# Mutational analysis of a nanobody designed against the IAA19 PB1 domain

The target was the PB1 domain of the auxin-responsive protein IAA19 from Arabidopsis thaliana.

Target sequence: LGYVKVSMDGVPYLRKMDLGSSQGYDDLAFALDKLFGFRGIGVALKDGDNCEYVTIYEDKDGDWMLAGDVPWGMFLESCKRLRIMKRSD

Starting nanobody, numbered sequentially along the chain: QVQLQESGGGLVQAGGSLRLSCAASAALSSFRSVGWYRQAPGKERAAAAAATRAGKTFAADSVKGRFTISRDNAKNTVYLQMNSLKPEDTAVYYCAAVKHRGSDYEYWGQGTQVTVSS

A model of the two together, with the target as the first chain:
Amino acid sequence: LGYVKVSMDGVPYLRKMDLGSSQGYDDLAFALDKLFGFRGIGVALKDGDNCEYVTIYEDKDGDWMLAGDVPWGMFLESCKRLRIMKRSD
Amino acid sequence: QVQLQESGGGLVQAGGSLRLSCAASAALSSFRSVGWYRQAPGKERAAAAAATRAGKTFAADSVKGRFTISRDNAKNTVYLQMNSLKPEDTAVYYCAAVKHRGSDYEYWGQGTQVTVSS
């Protein structure tokens, strides 16, 4: 199963998505925006400096990482769950 | 504008070791991540190892415990230490780097051949 849990700060429910159906970070960005109603999550994935949210993931070692910082293939192999986290500006 | 140049490939017997080098024309701190990809004959290019600016490293399951990525910021050089090499590690190895989060890797080297004989 390629499904991972996705949470978003301020949203009281979890979603699941199949990472294996995405062909890269562009597809992931689009899928996350669809799951949560286009809150600019795709922009945060690519340019988090100016966005209200940042997307992070927990890897197999238990470390929290910025989504998009590593090659897509390694992200697929290592991602256990995603969190769309509200920035604390 | 950024150039990456690999070296250190060659022929090695199974069980042996090699260290690949990747010289970058820009400071390594300017990249969000650097990594090594490989393409075996008849296969798609796949990630082997990567390192983030903060120093977290990753390795594909097929090489975990055998390959180690590191970097020398003073020399603008990324290394891949490959130990306990197997014939299935035979591939062209490419260095890659990205500056922008969420982008595909933007900069690629020309590749260096690694051949592991039994």

All structures and outcomes were computed, and none was measured.

## Round 1: Ser33→Asp + Ala50→Tyr + Ser103→Glu

There was reason to expect that these mutations weakened binding relative to the starting design, which remained the incumbent. Binder Ser33, in CDR1, had hydrogen-bonded to the backbone of target Asp69, and Ala50, in CDR2, had rested against target Pro71 and Met74. Ser103, in CDR3, had no stable partner. The variant could not be placed reliably, although repulsion from Asp69 and crowding by the tyrosine were both plausible liabilities.

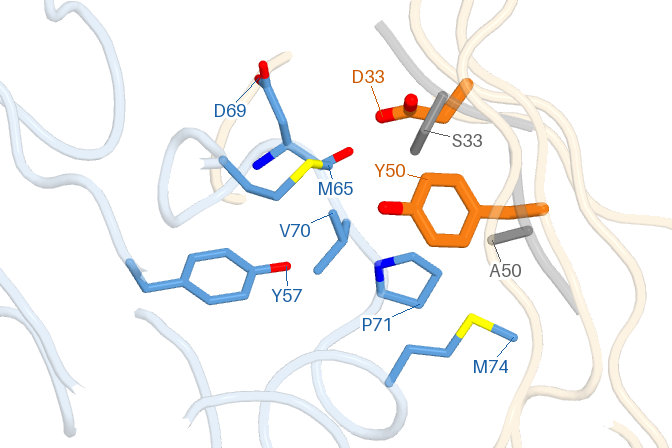
Ala50→Tyr and Ser33→Asp near target Asp69, Pro71 and Met74, with old side chains in gray, new ones in orange and target residues in blue. In every panel, a dashed line is a polar contact in that particular model; some don't hold up in repeat predictions, and the text doesn't count them.

## Round 2: Ala50→Glu + Lys56→Tyr + Gly102→Thr

This combination was predicted to give a poorer binder than the incumbent and was discarded. Lys56, in CDR2, had formed salt bridges with target Asp59, Asp61 and Asp63, while the backbone of Gly102, in CDR3, had hydrogen-bonded to that of target Gly68. No dependable complex emerged. The mutations removed a complementary charge, may have forced a carboxylate against nonpolar Pro71 and Met74, and perhaps restricted the CDR3 backbone.

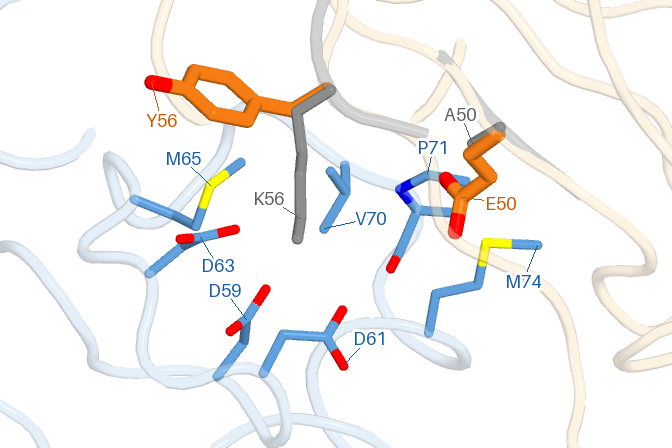
Lys56→Tyr and Ala50→Glu, overlaid on the earlier design's pose, near target Asp59, Asp61, Asp63, Pro71 and Met74.

## Round 3: Ser33→Glu + Phe58→Tyr + Tyr105→Arg

Against the incumbent, this variant lost on predicted affinity and was dropped. Phe58, in CDR2, had covered target Met65, Val70 and Met74, and Tyr105, in CDR3, had lain against target Pro71. The new binding mode was uncertain. Added polarity at these hydrophobic contacts may have been costly, as may another acidic side chain beside target Asp69.

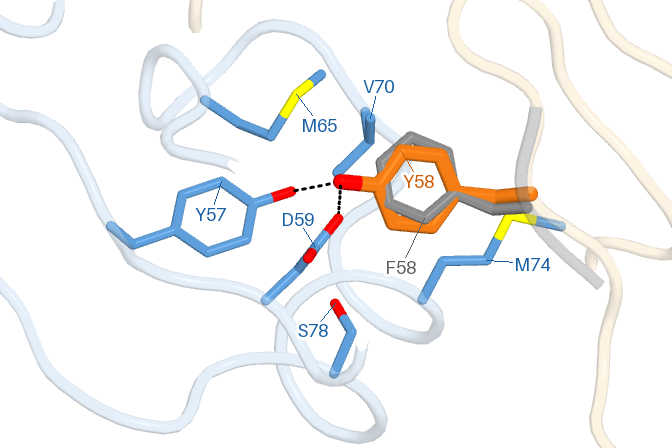
Phe58→Tyr near target Met65, Val70 and Met74.

## Round 4: Arg32→His + Ser33→Tyr + Phe58→Ile

These mutations were expected to make binding neither stronger nor weaker, so the incumbent stood. In CDR1, His32 replaced the arginine's salt bridge to target Asp69 with a hydrogen bond and packing. Tyr33 exchanged the serine's hydrogen bond for contact with target Asp69, Val70 and Pro71, while Ile58 kept Val70 and Met74 but lost Met65. Elsewhere, binder Thr52 reached Asp69, and Lys64 replaced Lys56 as the partner of target Asp61. Gains and losses apparently balanced.

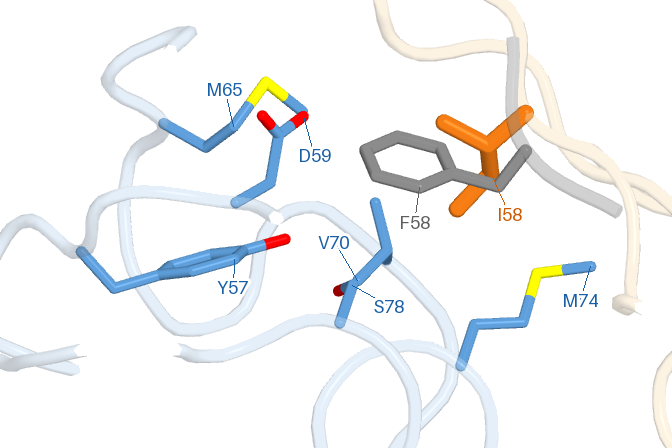
Phe58→Ile beside target Met65, Val70 and Met74.

## Round 5: Tyr105→Phe

Tyr105→Phe gave a binder predicted to be on par with the incumbent and was not retained. Either ring lay against target Pro71, suggesting that the hydroxyl contributed little. Binder Ala50 lost contact with Pro71, and Arg101 lost its hydrogen bond to the backbone of target Ala44, without evident cost.

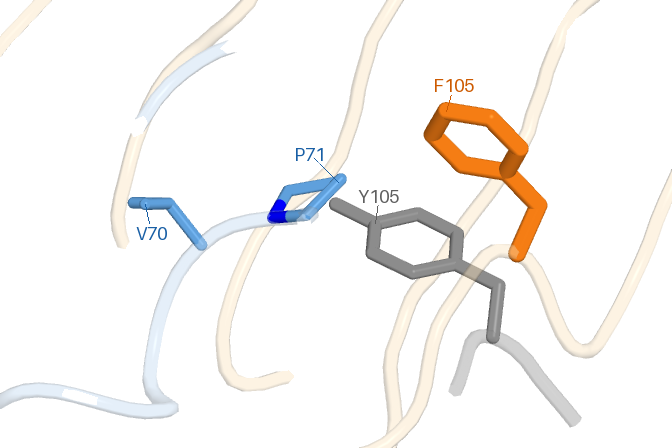
Tyr105→Phe beside target Val70 and Pro71.

## Round 6: Ser103→Ala

The Ser103→Ala variant tied with the incumbent on computed affinity and was set aside. Neither side chain engaged the target consistently, so removing the hydroxyl sacrificed no stable interface bond. Binder framework residue Tyr37 lost its contact with target Pro71, with no apparent penalty.

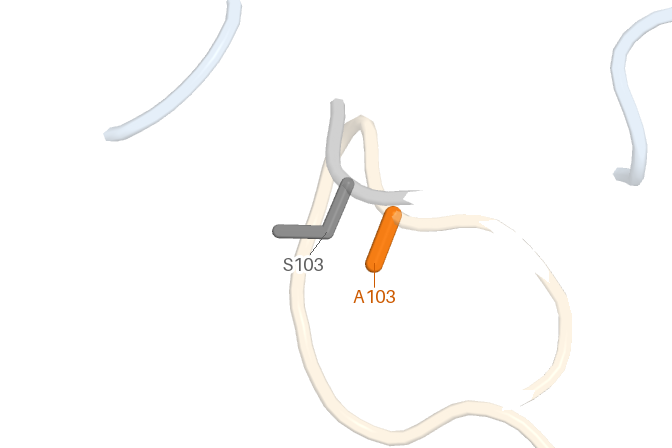
Ser103→Ala, with no target residue near enough to be drawn.

## Round 7: Thr52→Lys + Arg101→Val + Gly102→Trp

Weaker binding was expected from these mutations, and the incumbent was kept. Thr52, in CDR2, had only grazed target Met65 and Val70. Arg101, in CDR3, had hydrogen-bonded to the backbones of target Ala44 and Leu45 and lain along Ala67 and Gly68. The variant yielded no trustworthy pose. Valine lacks arginine's reach and side-chain donors, and a bulky tryptophan may have disturbed the close backbone approach to Gly68.

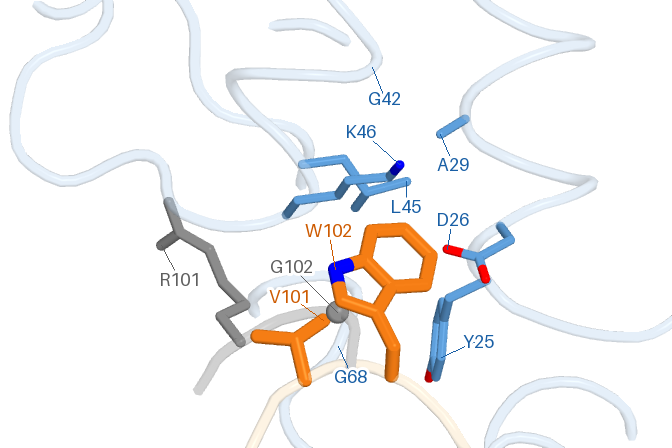
Arg101→Val and Gly102→Trp near target Tyr25, Leu45, Lys46 and Gly68.

## Round 8: Arg101→His

With Arg101→His, the binder was modelled as level with the incumbent, which stayed. Histidine kept the hydrogen bond to the backbone of target Leu45, bonded to that of Ala67 instead of Ala44, and packed against Leu45 and Leu66. The bond between binder Gly102 and target Gly68 disappeared. Another polar side chain could apparently serve this stretch of exposed backbone.

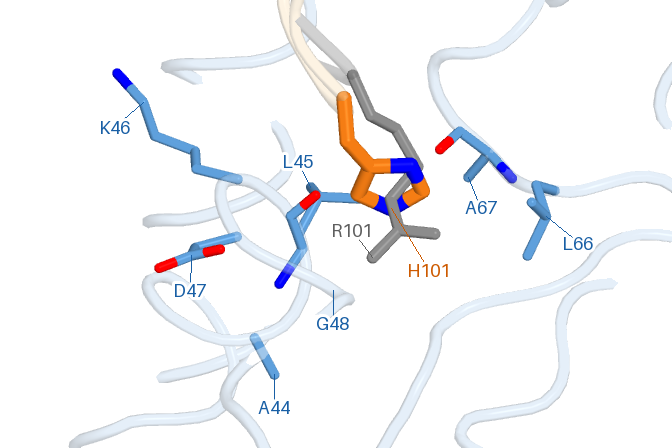
Arg101→His among target Ala44, Leu45, Leu66 and Ala67.

## Round 9: Phe58→Ala

The Phe58→Ala variant won on predicted affinity by a large margin and became the incumbent. Whereas phenylalanine had packed against target Met65, Val70 and Met74, alanine only brushed the latter two. Binder Lys56 lost its salt bridges to the target aspartates, but new ones joined Arg32 to target Asp49 and Arg101 to target Asp69, which Thr52 also contacted. Removing the ring plausibly let the nanobody settle into a better overall fit, showing that a well-packed residue can still be a hindrance.

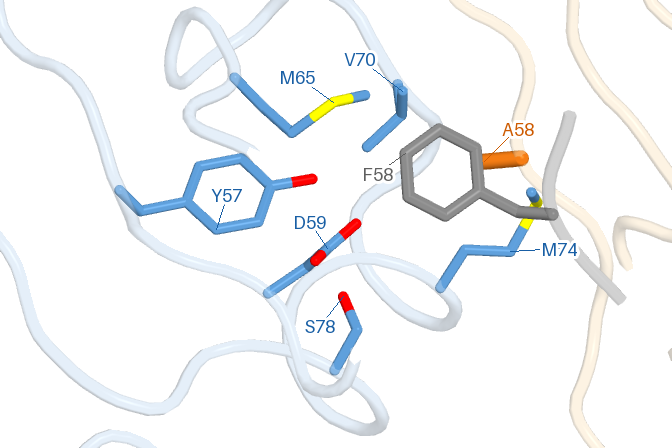
Phe58→Ala facing target Met65, Val70 and Met74.

## Round 10: Ser33→Ala + Ser103→Tyr + Tyr105→Phe

There was reason to expect weaker binding from this set, which was not carried forward. Ala33 lacked the hydroxyl that had bonded to the backbone of target Asp69. Tyr103, like the serine, scarcely reached target Lys46, and Phe105 preserved the Pro71 contact. Binder Lys56 regained target Asp63, but the newly acquired salt bridges of Arg32 and Arg101 were lost, perhaps outweighing that gain.

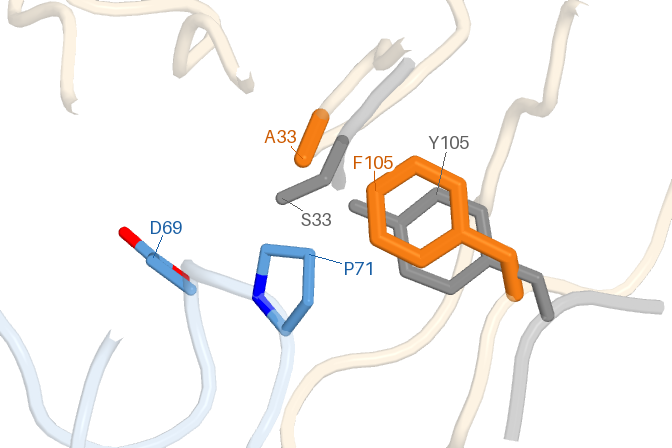
Tyr105→Phe and Ser33→Ala near target Asp69 and Pro71.

## Round 11: Ala58→Gly + Ala59→Asn + Arg101→Ile

These mutations were predicted to give a far poorer binder than the incumbent and were rejected. Both CDR2 alanines had lightly touched target Met74, whereas Arg101 had lain along target Ala67 and Gly68 and paired with Asp69. No reliable arrangement was found for the variant. Isoleucine could not supply that salt bridge, and glycine may have loosened CDR2, but the individual effects were inseparable.

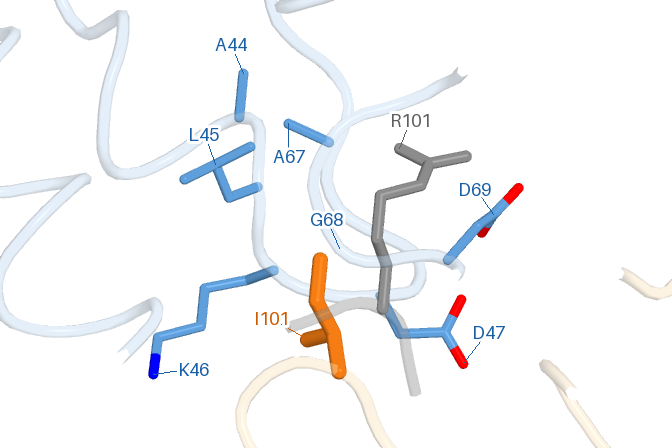
Arg101→Ile near target Ala67, Gly68 and Asp69.

## Round 12: Val98→Gly + Ser103→Tyr + Tyr105→Phe

Against the incumbent, this variant won on modelled affinity, and all three CDR3 mutations were carried forward. Tyr103 now packed against target Lys46, whose long aliphatic chain can accommodate an aromatic ring, and Phe105 stayed on Pro71. Binder Arg101 exchanged its salt bridge with target Asp69 for packing.

Position 98 made no lasting target contact before or after. Since round 10 shared both aromatic mutations, the difference lay in introducing Gly98, retaining Ser33, or both. The glycine may have acted indirectly by letting the loop present Tyr103 more closely.

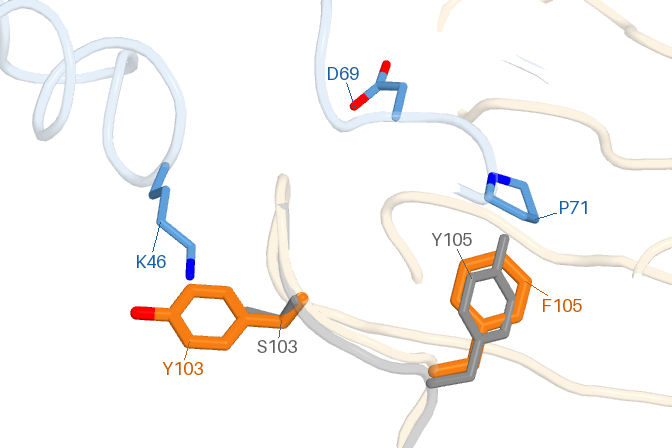
Tyr105→Phe and Ser103→Tyr near target Lys46, Asp69 and Pro71.

## Round 13: Ser33→Ala + Gly102→Asn + Tyr103→Arg

These mutations were expected to weaken binding, leaving the incumbent in place. Asn102 kept the backbone bond to target Gly68 and lost the one to Lys46, while contacting Tyr25 and Leu45 and bonding to the latter's backbone. Ala33 gave up the hydrogen bond to target Asp69. Arg103 found no stable partner, possibly because target Lys46 carries the same charge. The asparagine's added contacts evidently did not compensate.

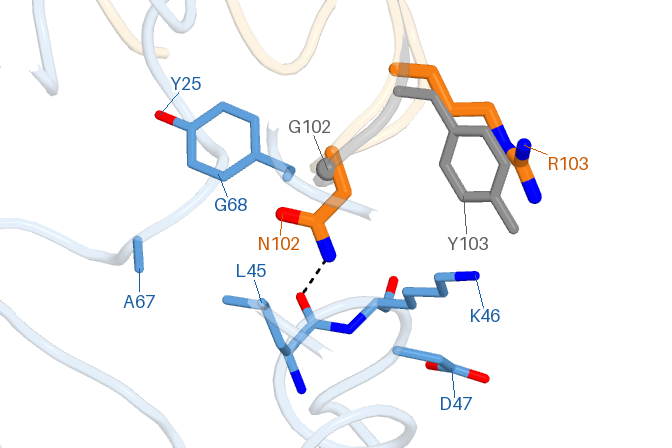
Gly102→Asn and Tyr103→Arg near target Tyr25, Leu45, Lys46 and Gly68.

## Round 14: Thr52→Ser + Tyr103→Ser + Phe105→Tyr

This set gave a binder computed to be poorer than the incumbent and was discarded. Ser52 and Tyr105 preserved the contacts with target Asp69 and Pro71, respectively, but Ser103 hardly reached Lys46. Binder Arg32 lost its salt bridge to Asp69, while Arg101 gained one and lost its bond to the target Leu45 backbone. Removal of the ring at 103 was a plausible, though unisolated, cause.

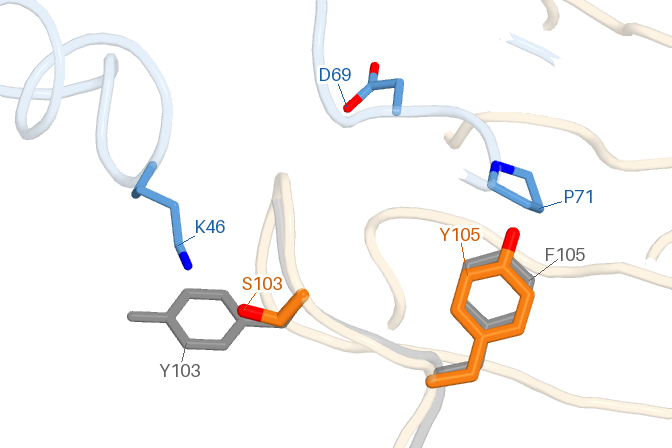
Phe105→Tyr and Tyr103→Ser near target Lys46, Asp69 and Pro71.

## Round 15: Arg32→Lys + Thr57→Trp + Tyr103→Lys

This variant tied on predicted affinity and did not displace the incumbent. Lys32 paired with target Asp49 but no longer with Asp69, and Trp57, in CDR2, skimmed target Met65 as threonine had. Lys103 lost the packing against target Lys46, and binder Gly102 its bond to that residue, while Arg101 regained its Asp69 salt bridge. The contacts did not readily explain the tie, which argued against Tyr103 being indispensable.

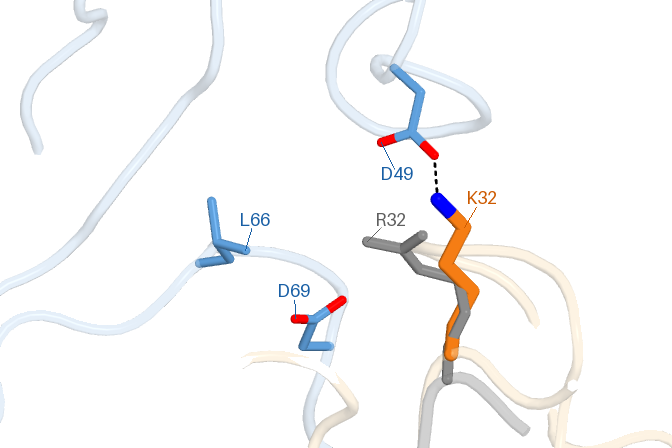
Arg32→Lys near target Asp49, Leu66 and Asp69.

## Round 16: Ser33→Ala + Ala59→Ile + His100→Tyr

There was reason to expect that these mutations strengthened binding, and the variant became the incumbent. Ala33 lost the hydrogen bond to target Asp69, Ile59 only grazed target Met74 and Glu77, and position 100 in CDR3 remained without a steady partner. Binder Arg32, however, exchanged its Asp69 salt bridge for packing on that residue and hydrogen bonds to the backbones of Gly68 and Asp69. It may thus have taken over the serine's role, although no single mutation could be credited.

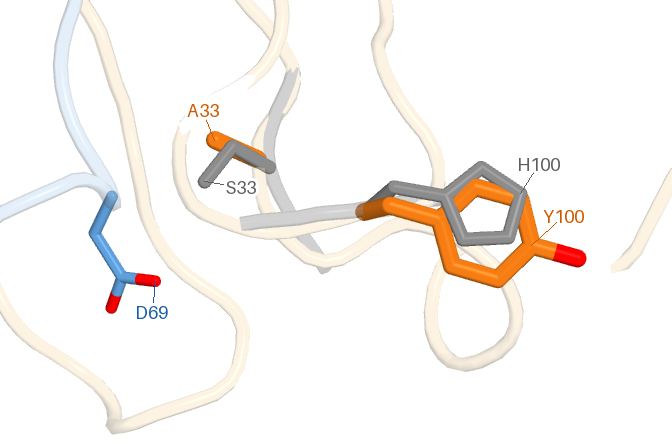
Ser33→Ala and His100→Tyr, shown with target Asp69.

## The final design and the preferences of the target

The round 16 variant was the best overall and was predicted to bind far more strongly than the starting nanobody. It carried Ser33→Ala + Phe58→Ala + Ala59→Ile + Val98→Gly + His100→Tyr + Ser103→Tyr + Tyr105→Phe.

Final sequence: QVQLQESGGGLVQAGGSLRLSCAASAALSSFRAVGWYRQAPGKERAAAAAATRAGKTAIADSVKGRFTISRDNAKNTVYLQMNSLKPEDTAVYYCAAGKYRGYDFEYWGQGTQVTVSS

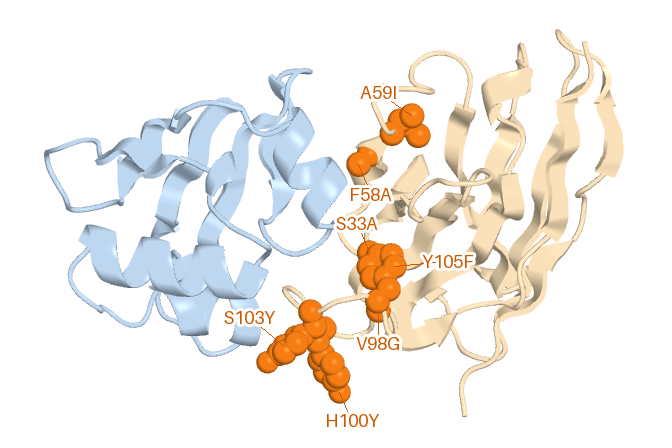
The final complex, with the target in pale blue, the binder in pale orange and side chains that differ from the start as orange spheres.

In the confidently modelled final complex, target Gly68 and Asp69 formed a polar anchor. Binder Arg32 bonded to their backbones, Thr52 lay against Asp69, Arg101 again formed a salt bridge with it, and the Gly102 backbone bonded to target Lys46 and Gly68. The predictions favored hydrogen-bond donors at binder positions 32 and 101, with histidine tolerated in the starting background, and glycine at 102.

On the target's hydrophobic surface, binder Tyr37, Ala47 and Phe105 met Pro71, Ala58 met Val70 and Met74, and Lys56 met Met65. Alanine at 58 was the only improvement isolated by a single mutation. Either phenylalanine or tyrosine suited 105, and tyrosine at 103 appeared useful when it reached target Lys46. Binder framework residues Asp61 and Lys64 added salt bridges to target Lys60 and Asp61, respectively.

The predictions disfavored variants with acidic residues at binder position 33, bulky or charged residues at 50, aliphatic residues at 101, or replacements for Gly102, although each was tested only alongside other mutations. Overall, they favored a compact CDR2 surface against the hydrophobic patch, an aromatic ring on target Pro71, and basic side chains around target Asp69.